# Side-chain swaps in a nanobody against a CIA30-domain protein

The target was an NADH:ubiquinone oxidoreductase intermediate-associated protein 30 (CIA30) domain-containing protein from Gammaproteobacteria.

Target sequence: MFLLKHLLVFCIIASISTPPLIADDQLISAASLDGLQFRGQTGERGKGDHHEDTISFENGQFRSLDYEEWGFGPAPYSAKKSGNLYHFSATLQSPNRGRLIWQGTIREEEAEASFQWLHERWYWTIDRHYWFKGHRLNKP

Starting nanobody, numbered sequentially: EVQLVESGGGLVQAGGSLRLSCAASGSDFIIFKMGWYRQAPGKQRVVVASIYRSGRTYYSNSVKGRFTISRDNAKNTVYLQMNSLKPEDTAVYYCWLYTFPLVSYWGQGTQVTVSS

The predicted pose of the binder on its target:
Amino acid sequence: MFLLKHLLVFCIIASISTPPLIADDQLISAASLDGLQFRGQTGERGKGDHHEDTISFENGQFRSLDYEEWGFGPAPYSAKKSGNLYHFSATLQSPNRGRLIWQGTIREEEAEASFQWLHERWYWTIDRHYWFKGHRLNKP
Amino acid sequence: EVQLVESGGGLVQAGGSLRLSCAASGSDFIIFKMGWYRQAPGKQRVVVASIYRSGRTYYSNSVKGRFTISRDNAKNTVYLQMNSLKPEDTAVYYCWLYTFPLVSYWGQGTQVTVSS
């Protein structure tokens, strides 16, 4: 009778020793960018020339209108929130042109990003670096 | 290698219309995006309208509903129909294209002057 009580006490103490690491909700906010669009400028790092692009987040997908026209189709994105700052990443892929590896931030109405055009070939690799900076489109 | 030839600028009264043309020449282009920028005196060059190879278009808010961009793939030519012109539309208009491998080309510009 008394041995059973001591066993229960040790089992109870052992079972509550590790709190879950994921009690914080901020890491689950990937869909929090859906419905956002940004219009702005884009160009190659170290070059003076630039042009416009629109980026958007919808249904868990990231896209760039300019690069979608080049065959870099939409792709799933990841996002996490830290205070008023969102960090996002996505890799846009093309069958014949490699990939655009995006990493960016959104604060209020502003988006800034860097992206890398990477195309690995047996004889050489394309590795070029680009930027995006834009403002949120509110509504048409 | 790529050459852009603009035409159709000039002087017009407010409320009038102009049609700009820009012909692109060179051996073998894949032109993904063409368009028009404008620069008024002392101002930055800004987008007016653009058209993708797919036919998708963009218009700046200042010209939406008044300007129409189109393209003729057989002639490699982009057009800007400018209606209901205002003095604020006075600028040098630049033809622009964007092609693989992510390179821009600019025309020399054509003057549009809208008198009040």

All structures and binding effects described here were computed, and none was measured experimentally.

## Round 1: R53E/R56D/Y58F/Y98I

The first swaps replaced Arg53, Arg56 and Tyr58 in the nanobody's CDR2 and Tyr98 in CDR3. Their contacts were unknown, because the starting design could not be placed reliably on the target. For this binder, R53E/R56D/Y58F/Y98I was predicted to hinder binding. The variant's position was equally uncertain, and the starting design remained the parent sequence.

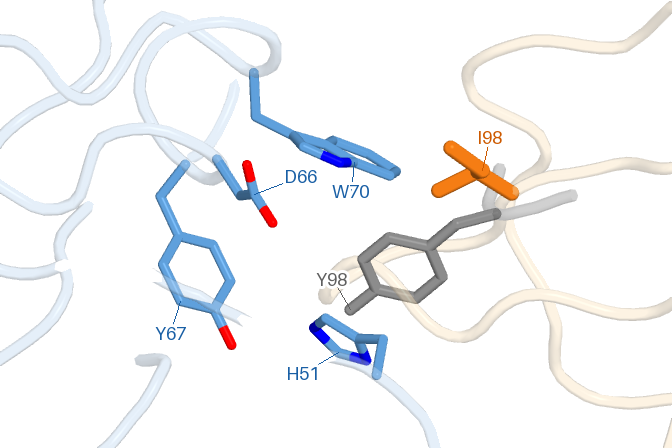
Y98I, with the old side chain gray, the new one orange, and target His51, Asp66, Tyr67 and Trp70 blue. The close-ups each come from a single predicted structure, whose polar contacts are dashed; the text goes by what most predictions agree on, which may be fewer bonds.

## Round 2: F32L/K33R

These CDR1 swaps shrank Phe32 and exchanged Lys33 for another basic residue, again without known contacts. The F32L/K33R variant was predicted to bind the target worse. No dependable complex emerged to explain why, and both swaps were dropped.

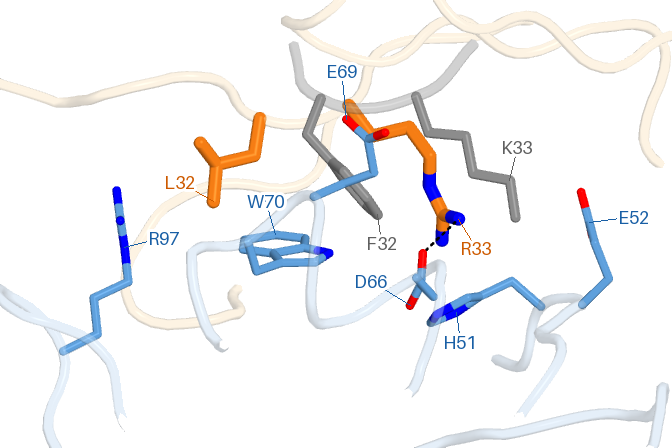
F32L/K33R near target His51, Glu52, Asp66 and Trp70.

## Round 3: T99I/F100W/P101W

Thr99, Phe100 and Pro101 of CDR3, none with established partners, all gained bulk. Our calculations indicated that T99I/F100W/P101W was roughly neutral toward complex formation. Trp101 lay against target Trp117 and Ile126, its backbone hydrogen-bonded to Arg128. Ile99 and Trp100 only grazed target Trp70, with Trp100 also brushing Arg97. These contacts brought no clear advantage, so the parent sequence was retained.

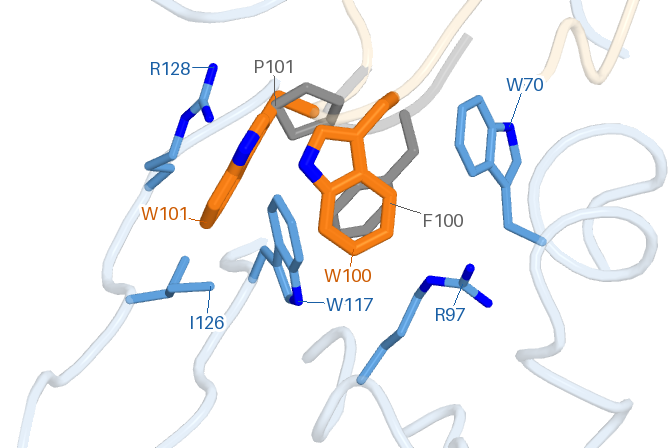
F100W/P101W with target Trp70, Arg97, Trp117, Ile126 and Arg128.

## Round 4: Y58R

The binder's Tyr58, still without defined contacts, became a positively charged arginine. Y58R was evaluated for its effect on binding, and the prediction was unfavorable. With neither complex well defined, the cause remained unclear, and tyrosine stayed.

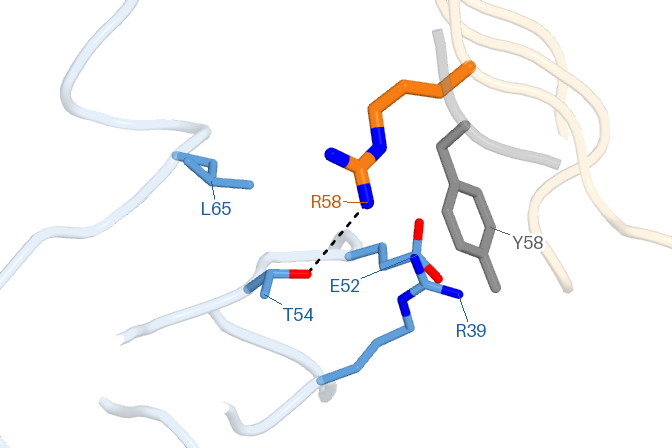
Y58R near target Arg39, Glu52, Thr54 and Leu65.

## Round 5: T99A/L102F

In CDR3, Thr99 was shortened and Leu102 became aromatic; neither had known partners. With T99A/L102F introduced, the predicted affinity rose. Phe102 nestled among target Tyr67, Trp70, Phe72, Trp117 and Tyr130, whereas Ala99 made only glancing contact with Trp70. A flat, nonpolar ring suits such an aromatic cluster and plausibly anchored the loop, although neither swap was tested alone. This variant became the parent sequence.

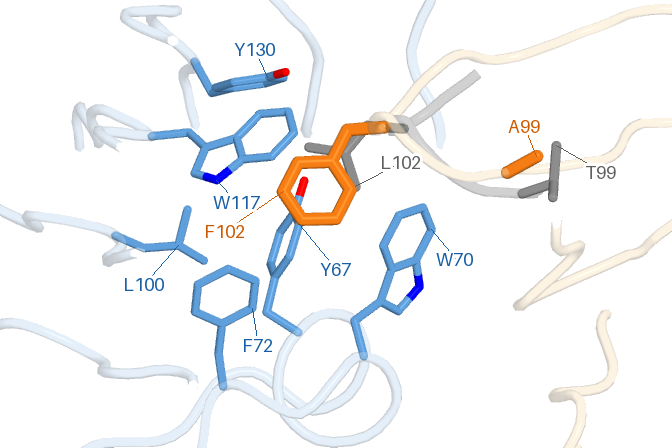
T99A/L102F with target Tyr67, Trp70, Phe72, Trp117 and Tyr130.

## Round 6: F32S/S50R/S54V

The binder's Phe32 rested against target Trp70, Ser54 hydrogen-bonded to Glu69, and Ser50 had no consistent partner. The F32S/S50R/S54V change seemed to hurt predicted binding badly. The variant lost its defined placement and was discarded. Serine offers little surface for covering a tryptophan, and valine has no hydroxyl to bond with glutamate, so either loss could have contributed.

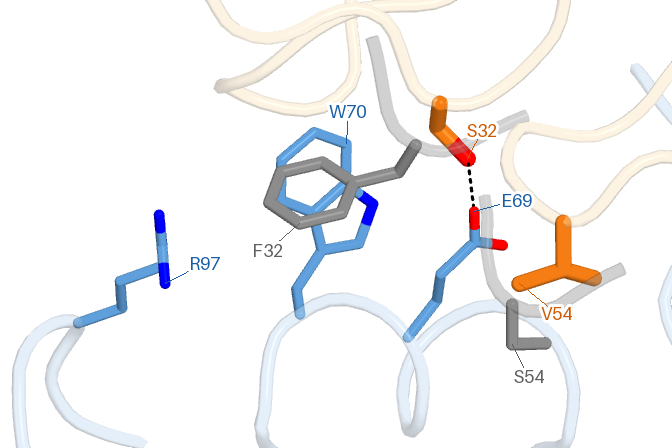
F32S/S54V with target Glu69, Trp70 and Arg97.

## Round 7: S54P/Y58R/F100Y/S104H

In the parent sequence, Ser54 bonded to target Glu69, and Tyr58 lay along Arg39 and hydrogen-bonded to it. Phe100 contacted target Trp70, Arg97 and Trp117, while Ser104 skimmed Asp49 and His51. For this binder, S54P/Y58R/F100Y/S104H was predicted to hinder binding severely. No reliable complex remained, and the set was dropped. Proline cannot donate a hydrogen bond, and Arg58 might have repelled target Arg39, but the effects could not be separated.

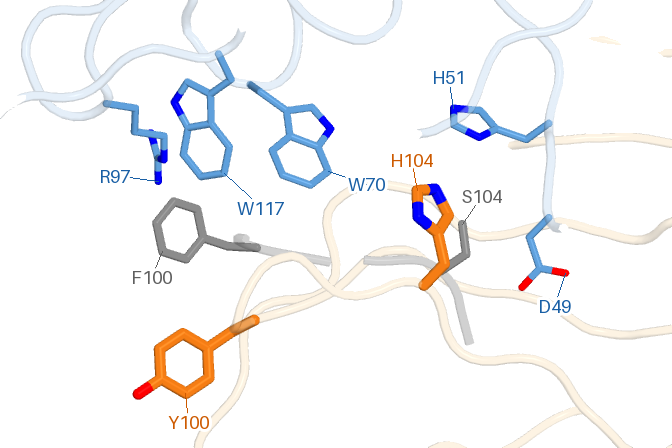
F100Y/S104H, overlaid on the parent's pose, with target Asp49, His51, Trp70, Arg97 and Trp117.

## Round 8: Y58K/Y98R/A99F/V103Q

The binder's Tyr58 engaged target Arg39, and Tyr98 sat against His51 and Trp70 while hydrogen-bonding to Tyr67. Ala99 and Val103 lightly touched target Trp70 and Arg128, respectively. The Y58K/Y98R/A99F/V103Q variant was predicted to bind much worse. It could not be positioned with confidence and was rejected. Replacing two contacting rings with positive charges was a plausible cause, though the other swaps may have contributed.

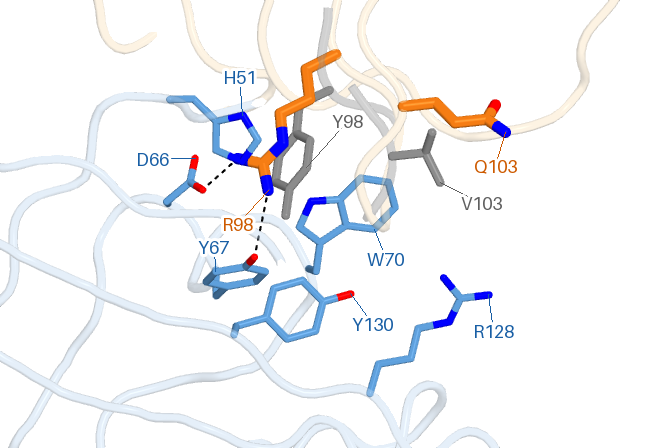
Y98R/V103Q with target His51, Tyr67, Trp70 and Arg128.

## Round 9: F100W

This swap enlarged the binder's Phe100, which lay against target Trp70, Arg97 and Trp117. Our calculations indicated that F100W favored complex formation. Trp100 kept the same partners, so its broader indole ring probably covered them more fully. The swap had been part of the neutral set in round 3, but with different neighbors. Here its benefit was isolated, and it entered the parent sequence.

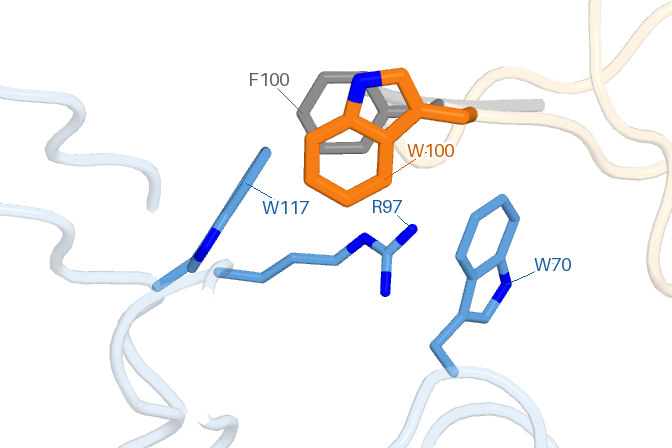
F100W with target Trp70, Arg97 and Trp117.

## Round 10: F32I/R56K/Y58M/F102D

The binder's Phe32 now contacted target Asp66 and Trp70, Arg56 met Leu65, Tyr58 met Arg39, and Phe102 occupied the aromatic cluster. F32I/R56K/Y58M/F102D was evaluated for its effect on binding, and the prediction was strongly unfavorable. The binding arrangement became uncertain, and nothing was kept. Asp102 was the leading suspect, since burying a carboxylate among aromatic rings costs its hydration.

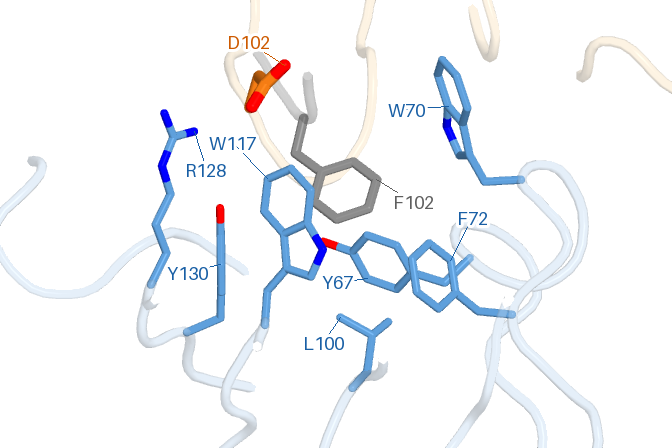
F102D, overlaid on the parent's pose, with target Tyr67, Trp70, Phe72, Trp117 and Tyr130.

## Round 11: F32L/P101L/S104F

The binder's Phe32 met target Asp66 and Trp70, and Ser104 grazed Asp49 and His51. Pro101 leaned on target Trp117 and made a backbone hydrogen bond to Arg128. With F32L/P101L/S104F introduced, the predicted affinity fell sharply. The variant had no trustworthy placement and was set aside. Losing proline may have altered the shape of CDR3, or Phe104 may have fitted poorly.

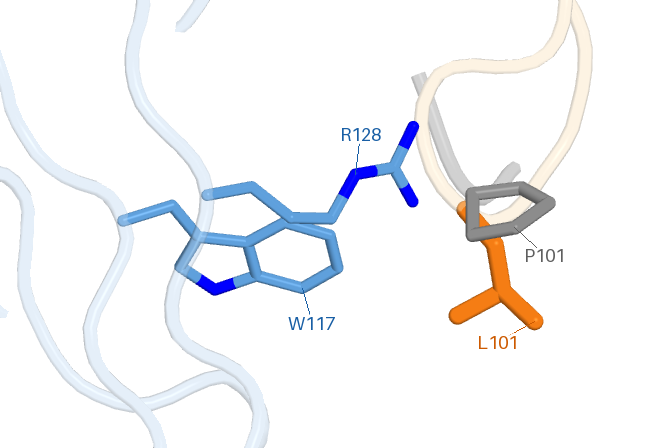
P101L with target Trp117 and Arg128.

## Round 12: F32L/R53K/Y98F/S104L

Phe32 and Ser104 of the binder began as in the previous round. Arg53 brushed target Glu69, and Tyr98 contacted His51 and hydrogen-bonded to Tyr67. The F32L/R53K/Y98F/S104L change seemed to help predicted binding, and it gave the new parent sequence.

Leu32 added target Glu69 to its contacts, while Lys53 had no stable partner. Phe98 gave up the hydrogen bond but fitted against target His51, Asp66 and Trp70, and Leu104 settled on Asp49, His50 and His51. Elsewhere, binder Tyr58 regained its bond to target Arg39 and Lys33 no longer sat close to that like charge, although Trp96 and Trp106 lost contacts. Broader packing probably contributed. F32L had also appeared in two poorer variants, so its companions evidently mattered.

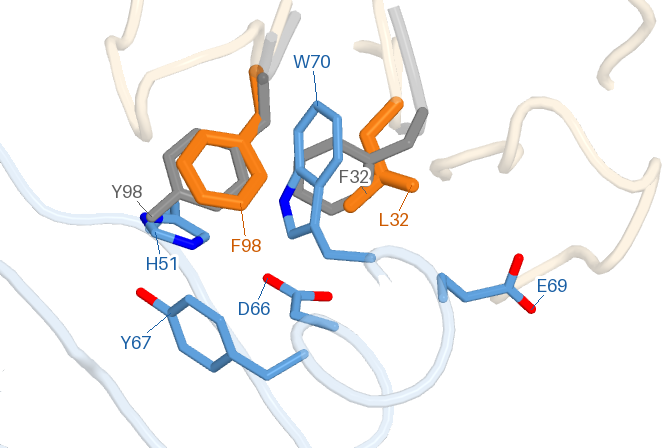
F32L/Y98F with target His51, Asp66, Tyr67, Glu69 and Trp70.

## Round 13: L32K

Lysine replaced the binder's Leu32, which touched target Asp66, Glu69 and Trp70. For this binder, L32K was predicted to hinder binding greatly. Lys32 still met Glu69 and Trp70 but formed no salt bridge. Contact with target Asp66 passed to binder Lys33, and Phe98 lost touch with Trp70. Despite the nearby acids, this position appeared to need nonpolar packing, so leucine stayed.

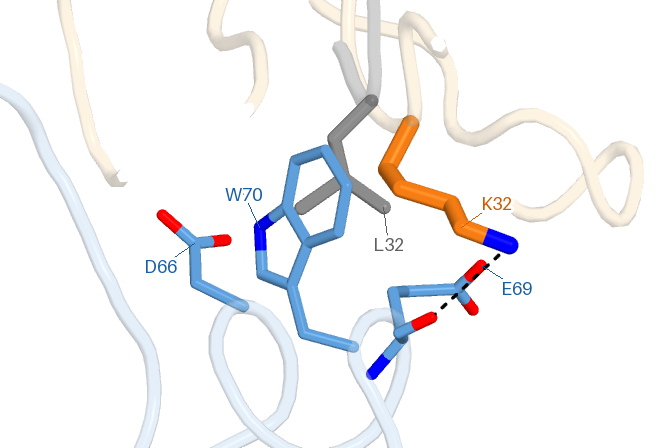
L32K with target Asp66, Glu69 and Trp70.

## Round 14: I30L/Y58W/F102K/L104V

The binder's Ile30 touched target Trp70, Tyr58 bonded to Arg39, Phe102 filled the aromatic cluster, and Leu104 covered Asp49 through His51. The I30L/Y58W/F102K/L104V variant was predicted to bind far worse and was not kept. Leu30 preserved its contact, but Trp58 lay against Arg39 without a hydrogen bond, Val104 scarcely reached its partners, and Leu32 lost target Asp66. Lys102 merely skirted target Glu44, Trp70, Arg128 and Tyr130. As in round 10, a charge replacing the ring at 102 was the likeliest cause, though it was not isolated.

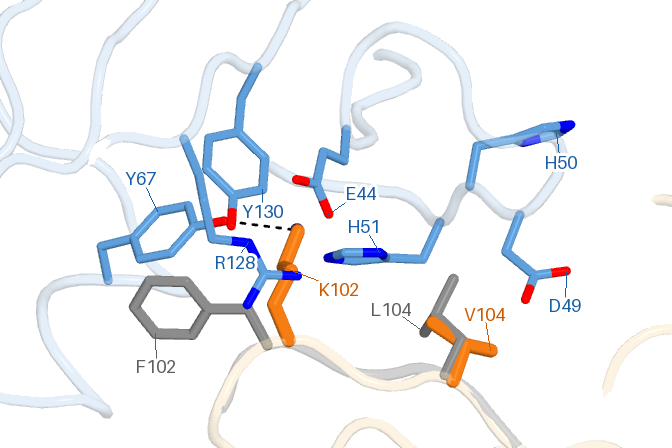
F102K/L104V with target Asp49, His51, Tyr67, Arg128 and Tyr130.

## Round 15: F29S/I30D/Y52L

The binder's Phe29 had no consistent partner, and Ile30 rested on target Trp70. Tyr52 contacted target Leu65, Asp66 and Glu69, hydrogen-bonding to Asp66. Our calculations indicated that F29S/I30D/Y52L strongly favored complex formation, and all three swaps were kept.

Asp30 hydrogen-bonded to target Trp70 and formed a salt bridge with Arg97. Ser29 remained unengaged, and Leu52 retained contact with target Asp66 and Glu69. Binder Leu32 reached target Tyr67 and Lys33 bonded to His51, while Tyr37 and Tyr58 lost hydrogen bonds and Phe98 lost contact with Asp66. The new charge pair was a plausible source of the gain, but its share was not tested separately.

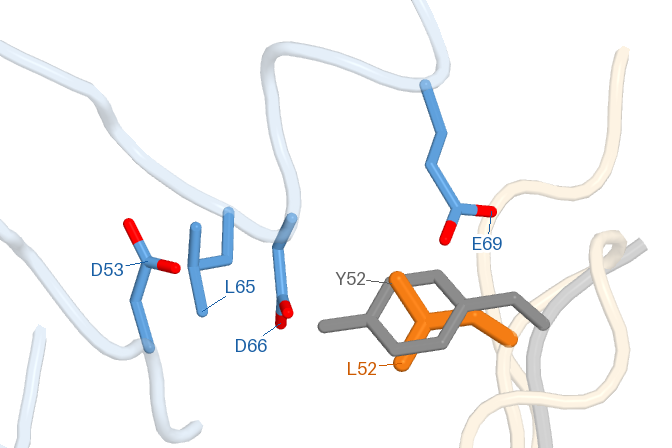
Y52L with target Asp53, Leu65, Asp66 and Glu69.

## What the predictions favor

The round 15 variant was the best overall, with a confidently modelled interface and far better predicted binding than the start.

Final sequence: EVQLVESGGGLVQAGGSLRLSCAASGSDSDILKMGWYRQAPGKQRVVVASILKSGRTYYSNSVKGRFTISRDNAKNTVYLQMNSLKPEDTAVYYCWLFAWPFVLYWGQGTQVTVSS

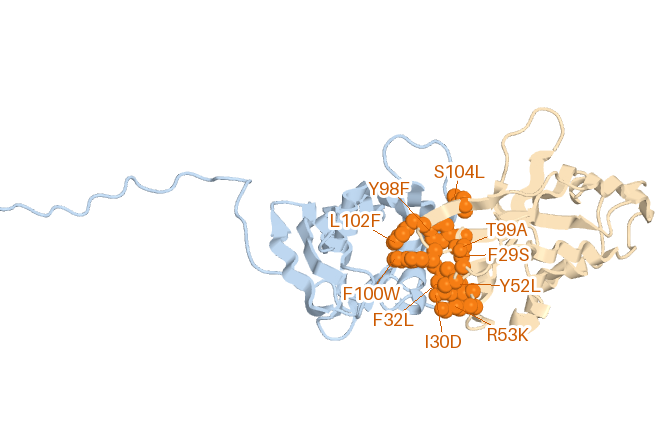
The final complex, with the target pale blue, the binder pale orange, and side chains changed from the start as orange spheres.

The predictions favored a nonpolar center built around target Trp70. Binder Phe102 filled the aromatic cluster, Trp100 covered Trp70, Phe72, Arg97 and Trp117, and Pro101 rested on Trp117. Leu32 and Phe98 met target Tyr67 and Trp70, while Leu104 covered Asp49 through His51.

Around this center, they favored polar groups matched to specific partners. Binder Asp30 paired with target Arg97, Lys33 with Asp66, and Arg56 with Glu69, which also accepted hydrogen bonds from Ser54.

The clearest swaps to avoid were lysine at binder position 32 and, on the weaker evidence of an uncertain complex, arginine at 58. Charges at 98 or 102, loss of Ser54, and other replacements of Tyr58 also accompanied poorer predicted binding, though only in combination with further swaps.